# Tuning a minibinder against a bacterial response regulator

The target is a two-component response regulator from Gammaproteobacteria, or possibly one domain of it: MRSKLLIVEGNQDIAGILADYFEVQGAEVDFATNGELGFKLALESNFDAIILDLMLPKMDGLSVAKELRKQGCTTPILMLTALDDKQDLLNGFESGADDYLAKPFDLDVLNARISALIKRQQGRRSLRHIKIRQPRVKHG

The starting design is a 63-residue minibinder: MTIEELLKEIGEIIQDAIIEVSKAKKETDDSEDKKRLKEMNKELQGMLKAVNEMEEEVREANQ

Here is the predicted structure of the unmutated complex.
């Protein structure tokens, strides 16, 4: 099953690099060039994870994460941050983001972090909700 | 209607279009159609960025 990722990043060149990387990995990727669009897309579709830049036009990344949590969205969020780590870290824990990665970053590290978040979320949703095929014997 | 308000409305229309293209891309199985929808999404995102930048420039000029 293909992972579905949302990338919220105002720099279209960076968004393109990320989309290409994850698509080569087999993911289905949507992207948004601002926080307001990212918020709307995250509510309109079920994504397995969101890669969310902190510095966004229209609606910053902290606000996006906070508003998504207010709406009951539990989708894992990895925040891409600038190097001003301490304030971003403290604000991030209050925003509802699940992990952080500073720019510049290694794509393989990003992928490993995203994969870990998806696995952790699958555990939170309880494996008992996974549809299990129940064998049925039909006489036909 | 101010030019700032108009640019905001145009941005909203473009965002709605992007959402619909995303939905269509998700439901399309044909690889050529997926490719076309990806290209359309890319173009719409570029237009949205341009509109949002114009809106910000107008807003700053009005301060």
């Amino acid at each position: 099953m293909r992972s579905k990722l949302l990338i919220v990043e105002g720099n279209q060149d960076i968004a393109g690099i990320l989309a290409d990387y994850f698509e080569v990995q087999g993911a289905e990727v949507d992207f948004a060039t601002n926080g307001e669009l990212g918020f709307k897309l995250a509510l309109e579709s079920n994504f397995d994870a969101i890669i969310l830049d902190l510095m966004l036009p229209k609606m910053d990344g902290l606000s996006v994460a906070k508003e998504l949590r207010k709406q009951g969205c539990t989708t894992p969020i990895l925040m891409l941050t600038a190097l001003d780590d301490k304030q971003d870290l403290l604000n991030g824990f209050e925003s509802g983001a699940d992990d952080y990665l500073a720019k510049p970053f290694d794509l393989d590290v990003l992928n490993a972090r995203i994969s870990a978040l998806i696995k952790r979320q699958q555990g939170r949703r309880s494996l008992r909700h996974i549809k299990i095929r129940q064998p049925r014997v039909k006489h036909g | 209607m101010t030019i700032e308000e108009l640019l905001k409305e145009i941005g909203e229309i473009i965002q709605d279009a992007i959402i619909e293209v995303s939905k269509a891309k998700k439901e399309t199985d044909d690889s050529e159609d997926k490719k076309r929808l990806k290209e359309m999404n890319k173009e719409l995102q570029g237009m949205l960025k341009a509109v949002n930048e114009m809106e910000e420039e107008v807003r700053e000029a009005n301060q």

The site spans target helices, a strand and nearby loops. It offers hydrophobic side chains (Phe31, Leu37, Leu41), polar ones (Gln12, Thr33, Asn34), several acids (including Asp20, Glu23, Asp30 and Glu44), and the basic Lys40 and Lys58. The binder meets it with helices 1 and 2.

All structures and binding outcomes here are computational estimates, and none has been measured. Each trial makes one substitution in the baseline, the best design up to that point.

## Trial 1: Ile19Phe

Is Ile19Phe bad news for binding?

Result: Yes, predicted binding suffers badly. On binder helix 1, Ile19 rests against the target's Leu41 and Glu44. With phenylalanine, the binder cannot be placed reliably, so there are no new contacts to inspect. The rigid ring may be too bulky here. Ile19 stays.

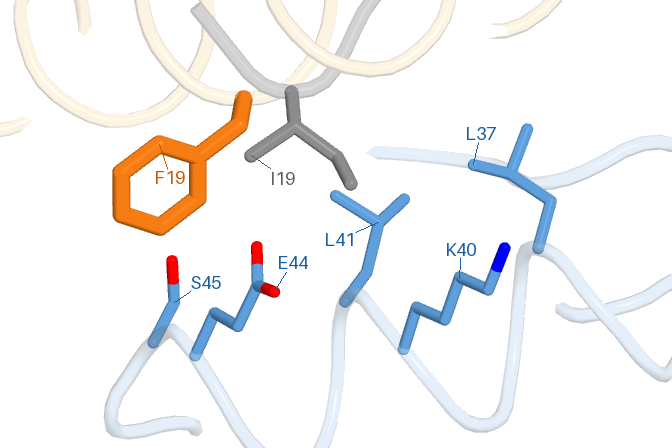
Ile19Phe, with the old side chain in gray, the new one in orange, and target residues including Leu37, Leu41 and Glu44 in blue. Only one of the repeated predictions is pictured each time, with dashes for its possible hydrogen bonds; a bond that most other predictions lack is treated as absent in the text.

## Trial 2: Lys26Arg

Would you expect Lys26Arg to destabilise the complex?

Result: No, the complex is predicted to be more stable. Lys26, on helix 1, only grazes the target's Glu28. Arginine forms a salt bridge with target Asp30 and lies against target Lys4. Pairing its broad, positive tip with the acid apparently outweighs having a like charge nearby. Arg26 joins the baseline.

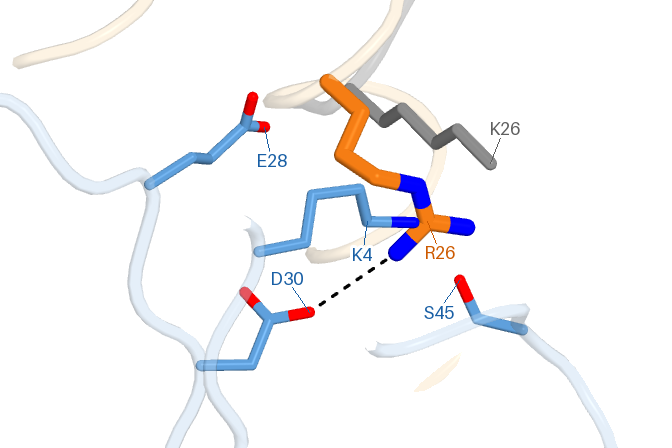
Lys26Arg with target Lys4, Glu28 and Asp30.

## Trial 3: Lys49Leu

Does Lys49Leu impair binding?

Result: No, computed binding is about the same. Lys49, on helix 2, hardly reaches the target's Gly10. Leucine settles against target Gln12, and binder Gln15 gains a hydrogen bond to target Asn34, yet these additions bring no clear benefit. The baseline keeps Lys49.

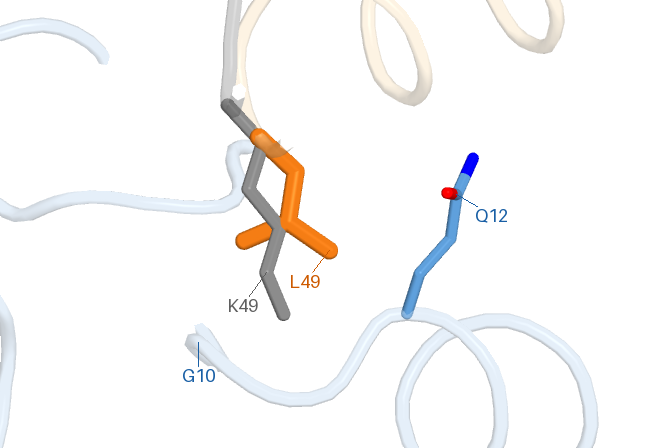
Lys49Leu with target Gly10 and Gln12.

## Trial 4: Ser22Glu

Does Ser22Glu spell trouble for binding?

Result: Yes, predicted binding falls sharply. In the baseline, Ser22 on helix 1 lightly brushes the target's Asp30 and Leu41. The glutamate variant yields no trustworthy bound arrangement. A longer, negative side chain plausibly crowds this spot and repels Asp30. Ser22 stays.

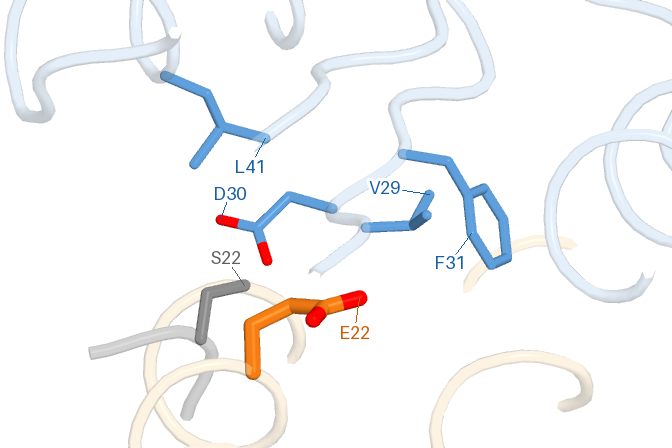
Ser22Glu with target Asp30, Phe31 and Leu41.

## Trial 5: Gln15Tyr

Would Gln15Tyr make the complex less stable?

Result: Yes, the modelled complex is far less stable. Gln15, on helix 1, leans on the target's Leu37. With tyrosine, the binder's placement becomes uncertain, perhaps because a large, stiff ring cannot fit where glutamine does. The substitution is dropped.

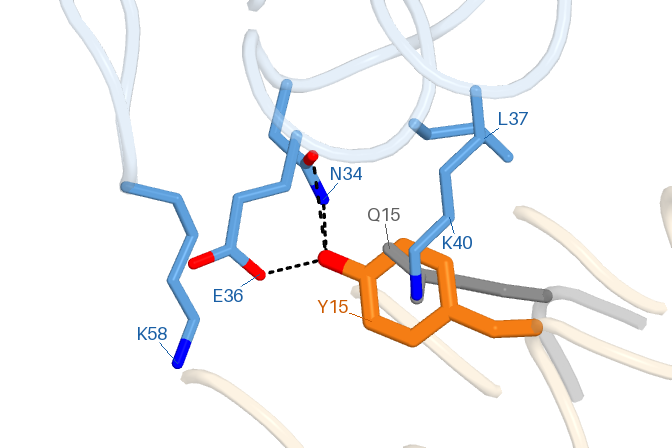
Gln15Tyr with target Glu36, Leu37 and Lys40.

## Trial 6: Lys42Trp

Does Lys42Trp weaken binding?

Result: No, it greatly improves predicted binding. Lys42, on helix 2, touches the target's Phe31 and hydrogen-bonds through its backbone to target Gln12. Tryptophan preserves both interactions and also spreads over target Gln12 and Gly16, while the backbone of binder Gly46 gains a hydrogen bond to Gln12. Having no side chain, Gly16 probably leaves a shallow hollow that the flat indole ring can cover. Trp42 is carried forward.

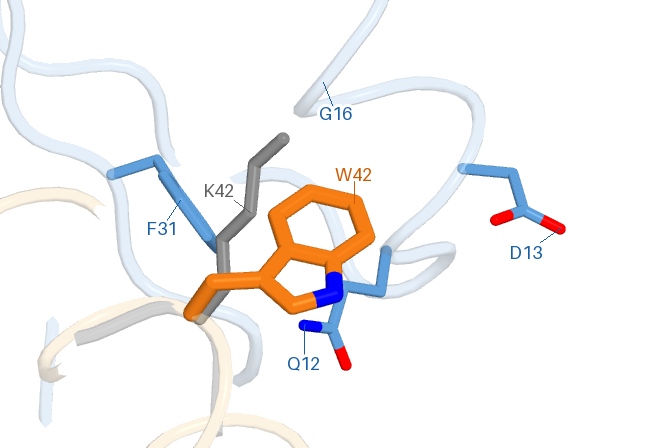
Lys42Trp with target Gln12, Gly16 and Phe31.

## Trial 7: Lys38Asn

Is Lys38Asn bad for binding?

Result: Yes, computed binding suffers heavily. Lys38, on helix 2, forms salt bridges with the target's Asp20 and Glu23. Asparagine, shorter and uncharged, only skims Glu23. Binder Ser22 gains a hydrogen bond to target Asp30, but that seems poor compensation for the lost charge pairing. Lys38 stays.

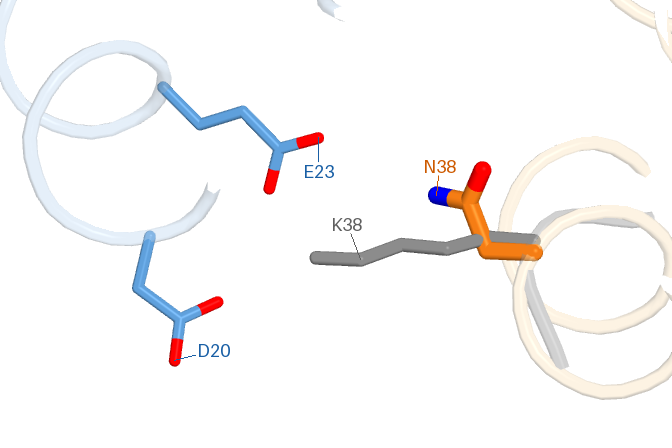
Lys38Asn with target Asp20 and Glu23.

## Trial 8: Gln45Ile

Would you expect Gln45Ile to loosen the complex?

Result: Yes, predicted stability drops steeply. Gln45, on helix 2, nestles against the target's Phe31 and Thr33, hydrogen-bonding to both backbones and to the Thr33 side chain. Isoleucine touches the same residues but cannot make those bonds, which likely explains much of the drop. Binder Ile19, Lys38 and Gly46 also lose contacts. Gln45 stays.

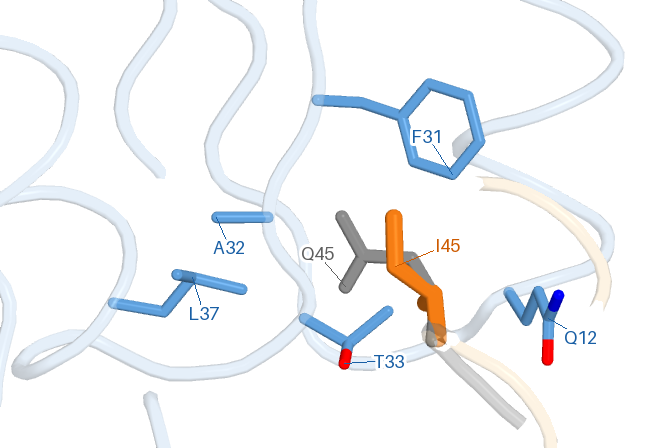
Gln45Ile with target Phe31, Ala32 and Thr33.

## Trial 9: Gln45Asp

Does Gln45Asp impair binding?

Result: Yes, modelled binding is severely impaired. Aspartate keeps glutamine's packing and its hydrogen bonds to target Thr33, but loses the bond to the target's Phe31 backbone. Binder Gly46 also loses its bond to target Gln12. Together with the isoleucine result, this suggests the position needs glutamine's reach and its ability to both donate and accept hydrogen bonds. The baseline is unchanged.

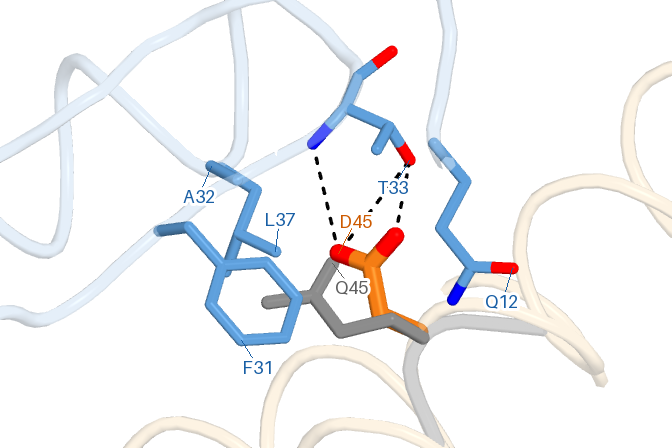
Gln45Asp with target Gln12, Phe31 and Thr33.

## Trial 10: Asn52Asp

Is Asn52Asp bad news for binding?

Result: No, good news: predicted binding rises. Asn52, on helix 2, lies against the target's Lys58. Aspartate holds that contact and adds a hydrogen bond to target Asn34, while binder Gln15 gains one to target Lys40. A negative charge may also suit the neighbouring Lys58, although no salt bridge appears between them. Asp52 enters the baseline.

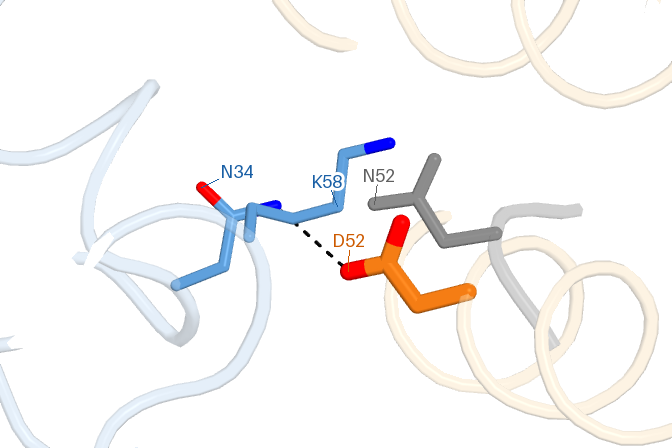
Asn52Asp with target Asn34 and Lys58.

## Trial 11: Lys23Arg

Would Lys23Arg destabilise the complex?

Result: No, computed stability stays about level. Lys23, on helix 1, has no lasting contact with the target. Arginine reaches target Glu44, resting against it and forming a salt bridge, while binder Lys34 comes close to the like-charged target Arg2. These effects may cancel, or the bridge may simply be worth little. Lys23 stays.

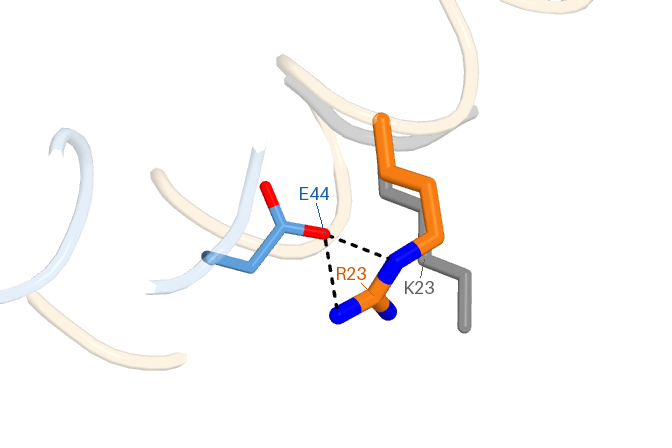
Lys23Arg with target Glu44.

## Trial 12: Gly46Ser

Does Gly46Ser hurt binding?

Result: No, predicted binding is left essentially intact. Gly46, on helix 2, hydrogen-bonds through its backbone to the target's Gln12. Serine retains that bond and adds another from its hydroxyl, and binder Lys25 gains a salt bridge to target Glu28. Such polar contacts may do little more than replace interactions with water. Gly46 stays.

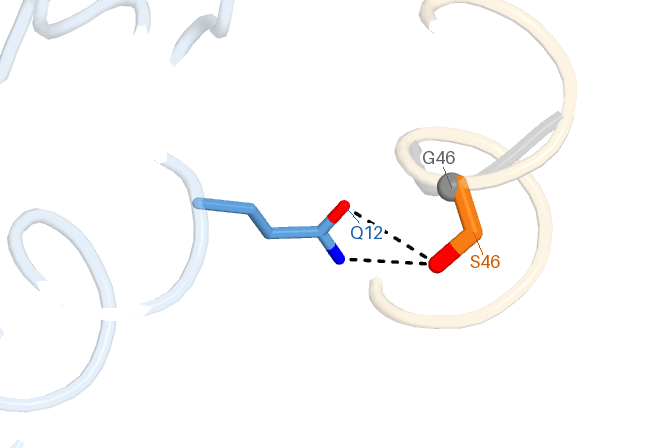
Gly46Ser with target Gln12.

## Trial 13: Leu48Trp

Does Leu48Trp spell trouble for binding?

Result: Yes, modelled binding suffers. Leu48, on helix 2, makes hydrophobic contact with the target's Leu37. Tryptophan sits against target Asn34 and Lys58 instead. Binder Asp52 trades its Asn34 hydrogen bond and Lys58 packing for a salt bridge to Lys58, and binder Gln15 loses its bond to target Lys40. The large ring seems to disturb its neighbours. Leu48 stays.

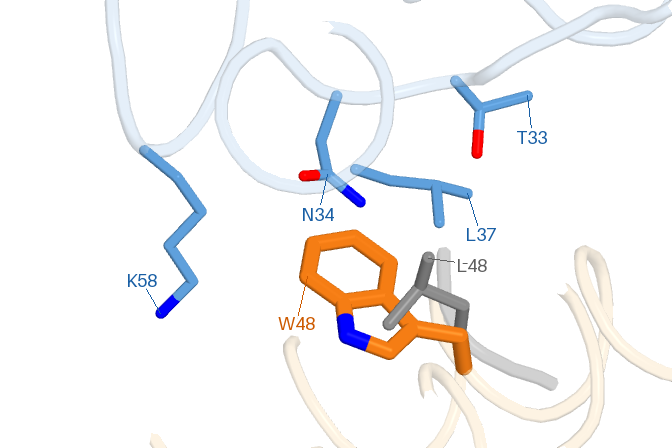
Leu48Trp with target Asn34, Leu37 and Lys58.

## Trial 14: Gln15Ile

Would you expect Gln15Ile to destabilise the complex?

Result: No, stability is predicted to stay much the same. Gln15 now hydrogen-bonds to the target's Glu36 and Lys40 besides touching Leu37. Isoleucine gives up those bonds but fits against Glu36 and Leu37. That packing may compensate, even though binder Ile19 loses touch with Leu37 and binder Glu12 nears the like-charged Glu36. The baseline keeps Gln15.

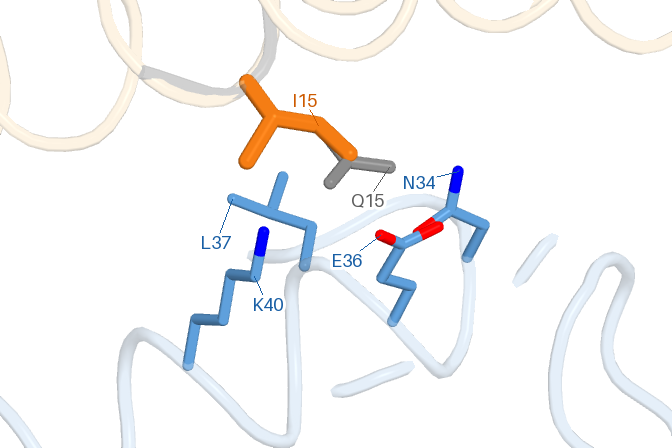
Gln15Ile with target Glu36, Leu37 and Lys40.

## Trial 15: Gly46Glu

Does Gly46Glu weaken binding?

Result: No, computed binding is roughly unchanged. The backbone hydrogen bond to target Gln12 survives, and binder Lys25 again pairs with target Glu28. Glycine, serine and glutamate all supply the same backbone bond, which probably explains why they fare alike. Gly46 stays.

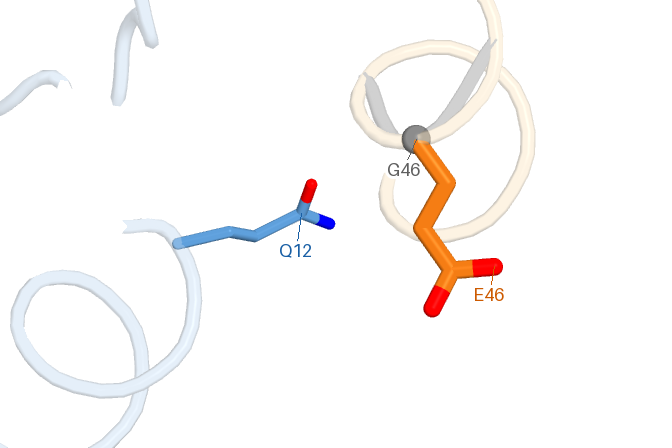
Gly46Glu with target Gln12.

## Trial 16: Gln15Arg

Is Gln15Arg bad for binding?

Result: Yes, predicted binding declines. Arginine maintains contact with target Leu37 and replaces glutamine's hydrogen bonds with a salt bridge to target Glu36. It also presses against target Lys40, turning a former bonding partner into a like-charged neighbour, which may cost more than the bridge earns. The substitution is dropped.

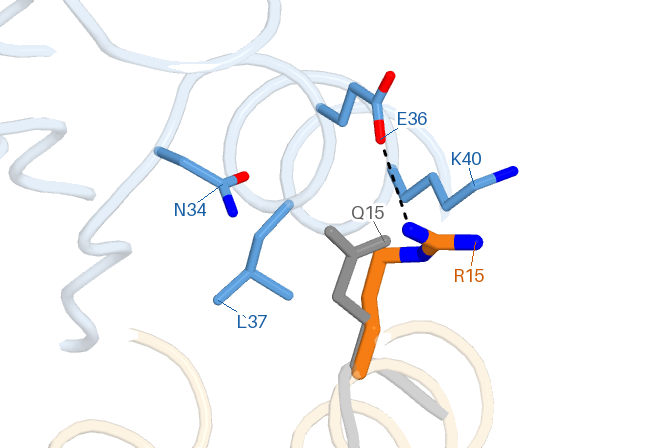
Gln15Arg with target Glu36, Leu37 and Lys40.

## Trial 17: Asp52Lys

Would Asp52Lys make the complex less stable?

Result: Yes, the modelled complex is far less stable. Lysine forms a salt bridge with target Glu36 but abandons aspartate's contacts with target Asn34 and Lys58. Binder Gln15 loses its hydrogen bonds, and binder Glu55 loses its salt bridge to Lys58. Reversing the charge appears to unravel the surrounding polar network. Asp52 stays.

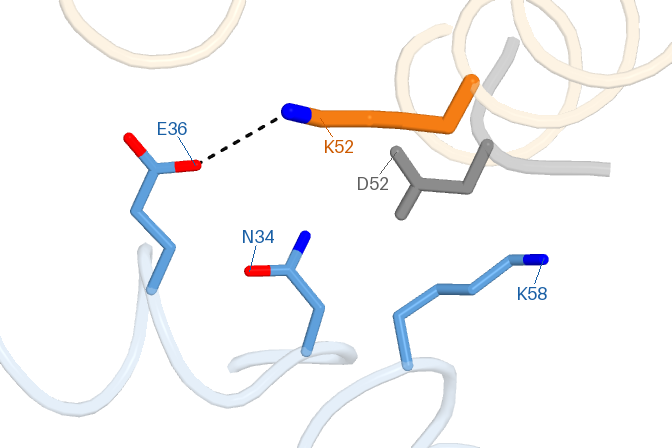
Asp52Lys with target Asn34, Glu36 and Lys58.

## Trial 18: Gln15Asn

Does Gln15Asn impair binding?

Result: Yes, predicted binding is much weaker. Asparagine, one carbon shorter than glutamine, still meets target Leu37 but no longer bonds to target Glu36 or Lys40. Isoleucine loses those bonds harmlessly, so their absence cannot be the whole explanation. Asparagine may offer neither glutamine's reach nor isoleucine's hydrophobic packing. Gln15 stays.

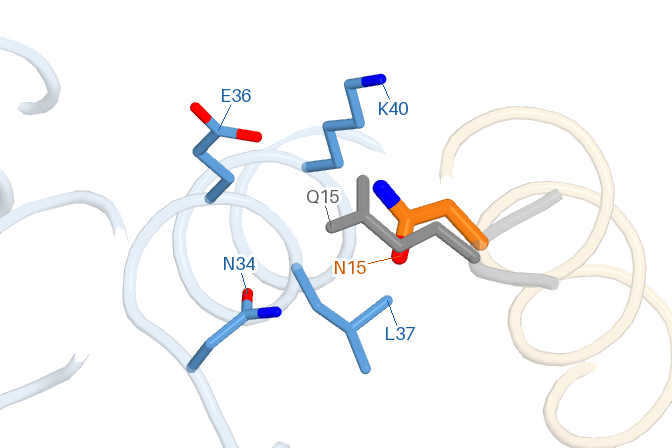
Gln15Asn with target Glu36, Leu37 and Lys40.

## The final design

The best design overall carries Lys26Arg, Lys42Trp and Asn52Asp: MTIEELLKEIGEIIQDAIIEVSKAKRETDDSEDKKRLKEMNWELQGMLKAVDEMEEEVREANQ

It is predicted to bind far better than the starting design, and its interface is modelled with confidence.

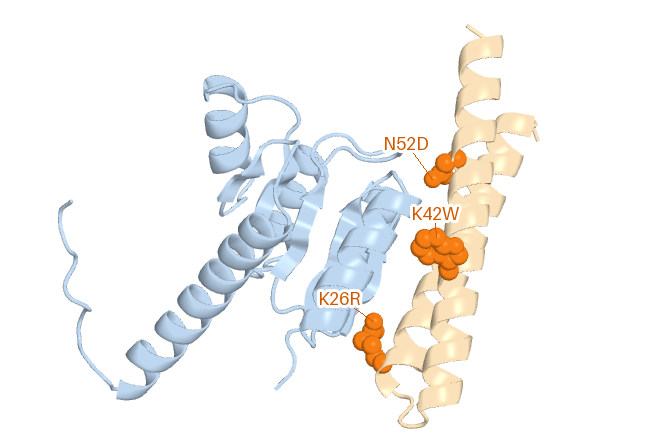
The whole final complex, with the target in pale blue, the binder in pale orange, and side chains that differ from the start as orange spheres.

## What this target wants from a binder

On binder helix 2, the predictions favor a broad aromatic ring at position 42, covering target Gln12, Gly16 and Phe31, and glutamine at 45, bonding to the backbone of target Phe31 and Thr33. They also favor charges matched to their surroundings: lysine at 38 for target Asp20 and Glu23, and aspartate at 52 beside target Asn34 and Lys58. Leucine at 48 suits target Leu37.

On helix 1, they favor arginine at 26 for target Asp30, isoleucine at 19 against target Leu37 and Leu41, and a small residue at 22. Position 15 accepts glutamine or isoleucine, apparently needing either hydrogen bonds or compact hydrophobic packing.

The predictions argue against the aromatic rings tried at 15, 19 and 48, asparagine at 15 or 38, a positive charge at 15 or 52, glutamate at 22, and isoleucine or aspartate at 45. The substitutions tried at 23, 46 and 49 are tolerated but bring no clear gain, so an extra contact alone does not guarantee better predicted binding.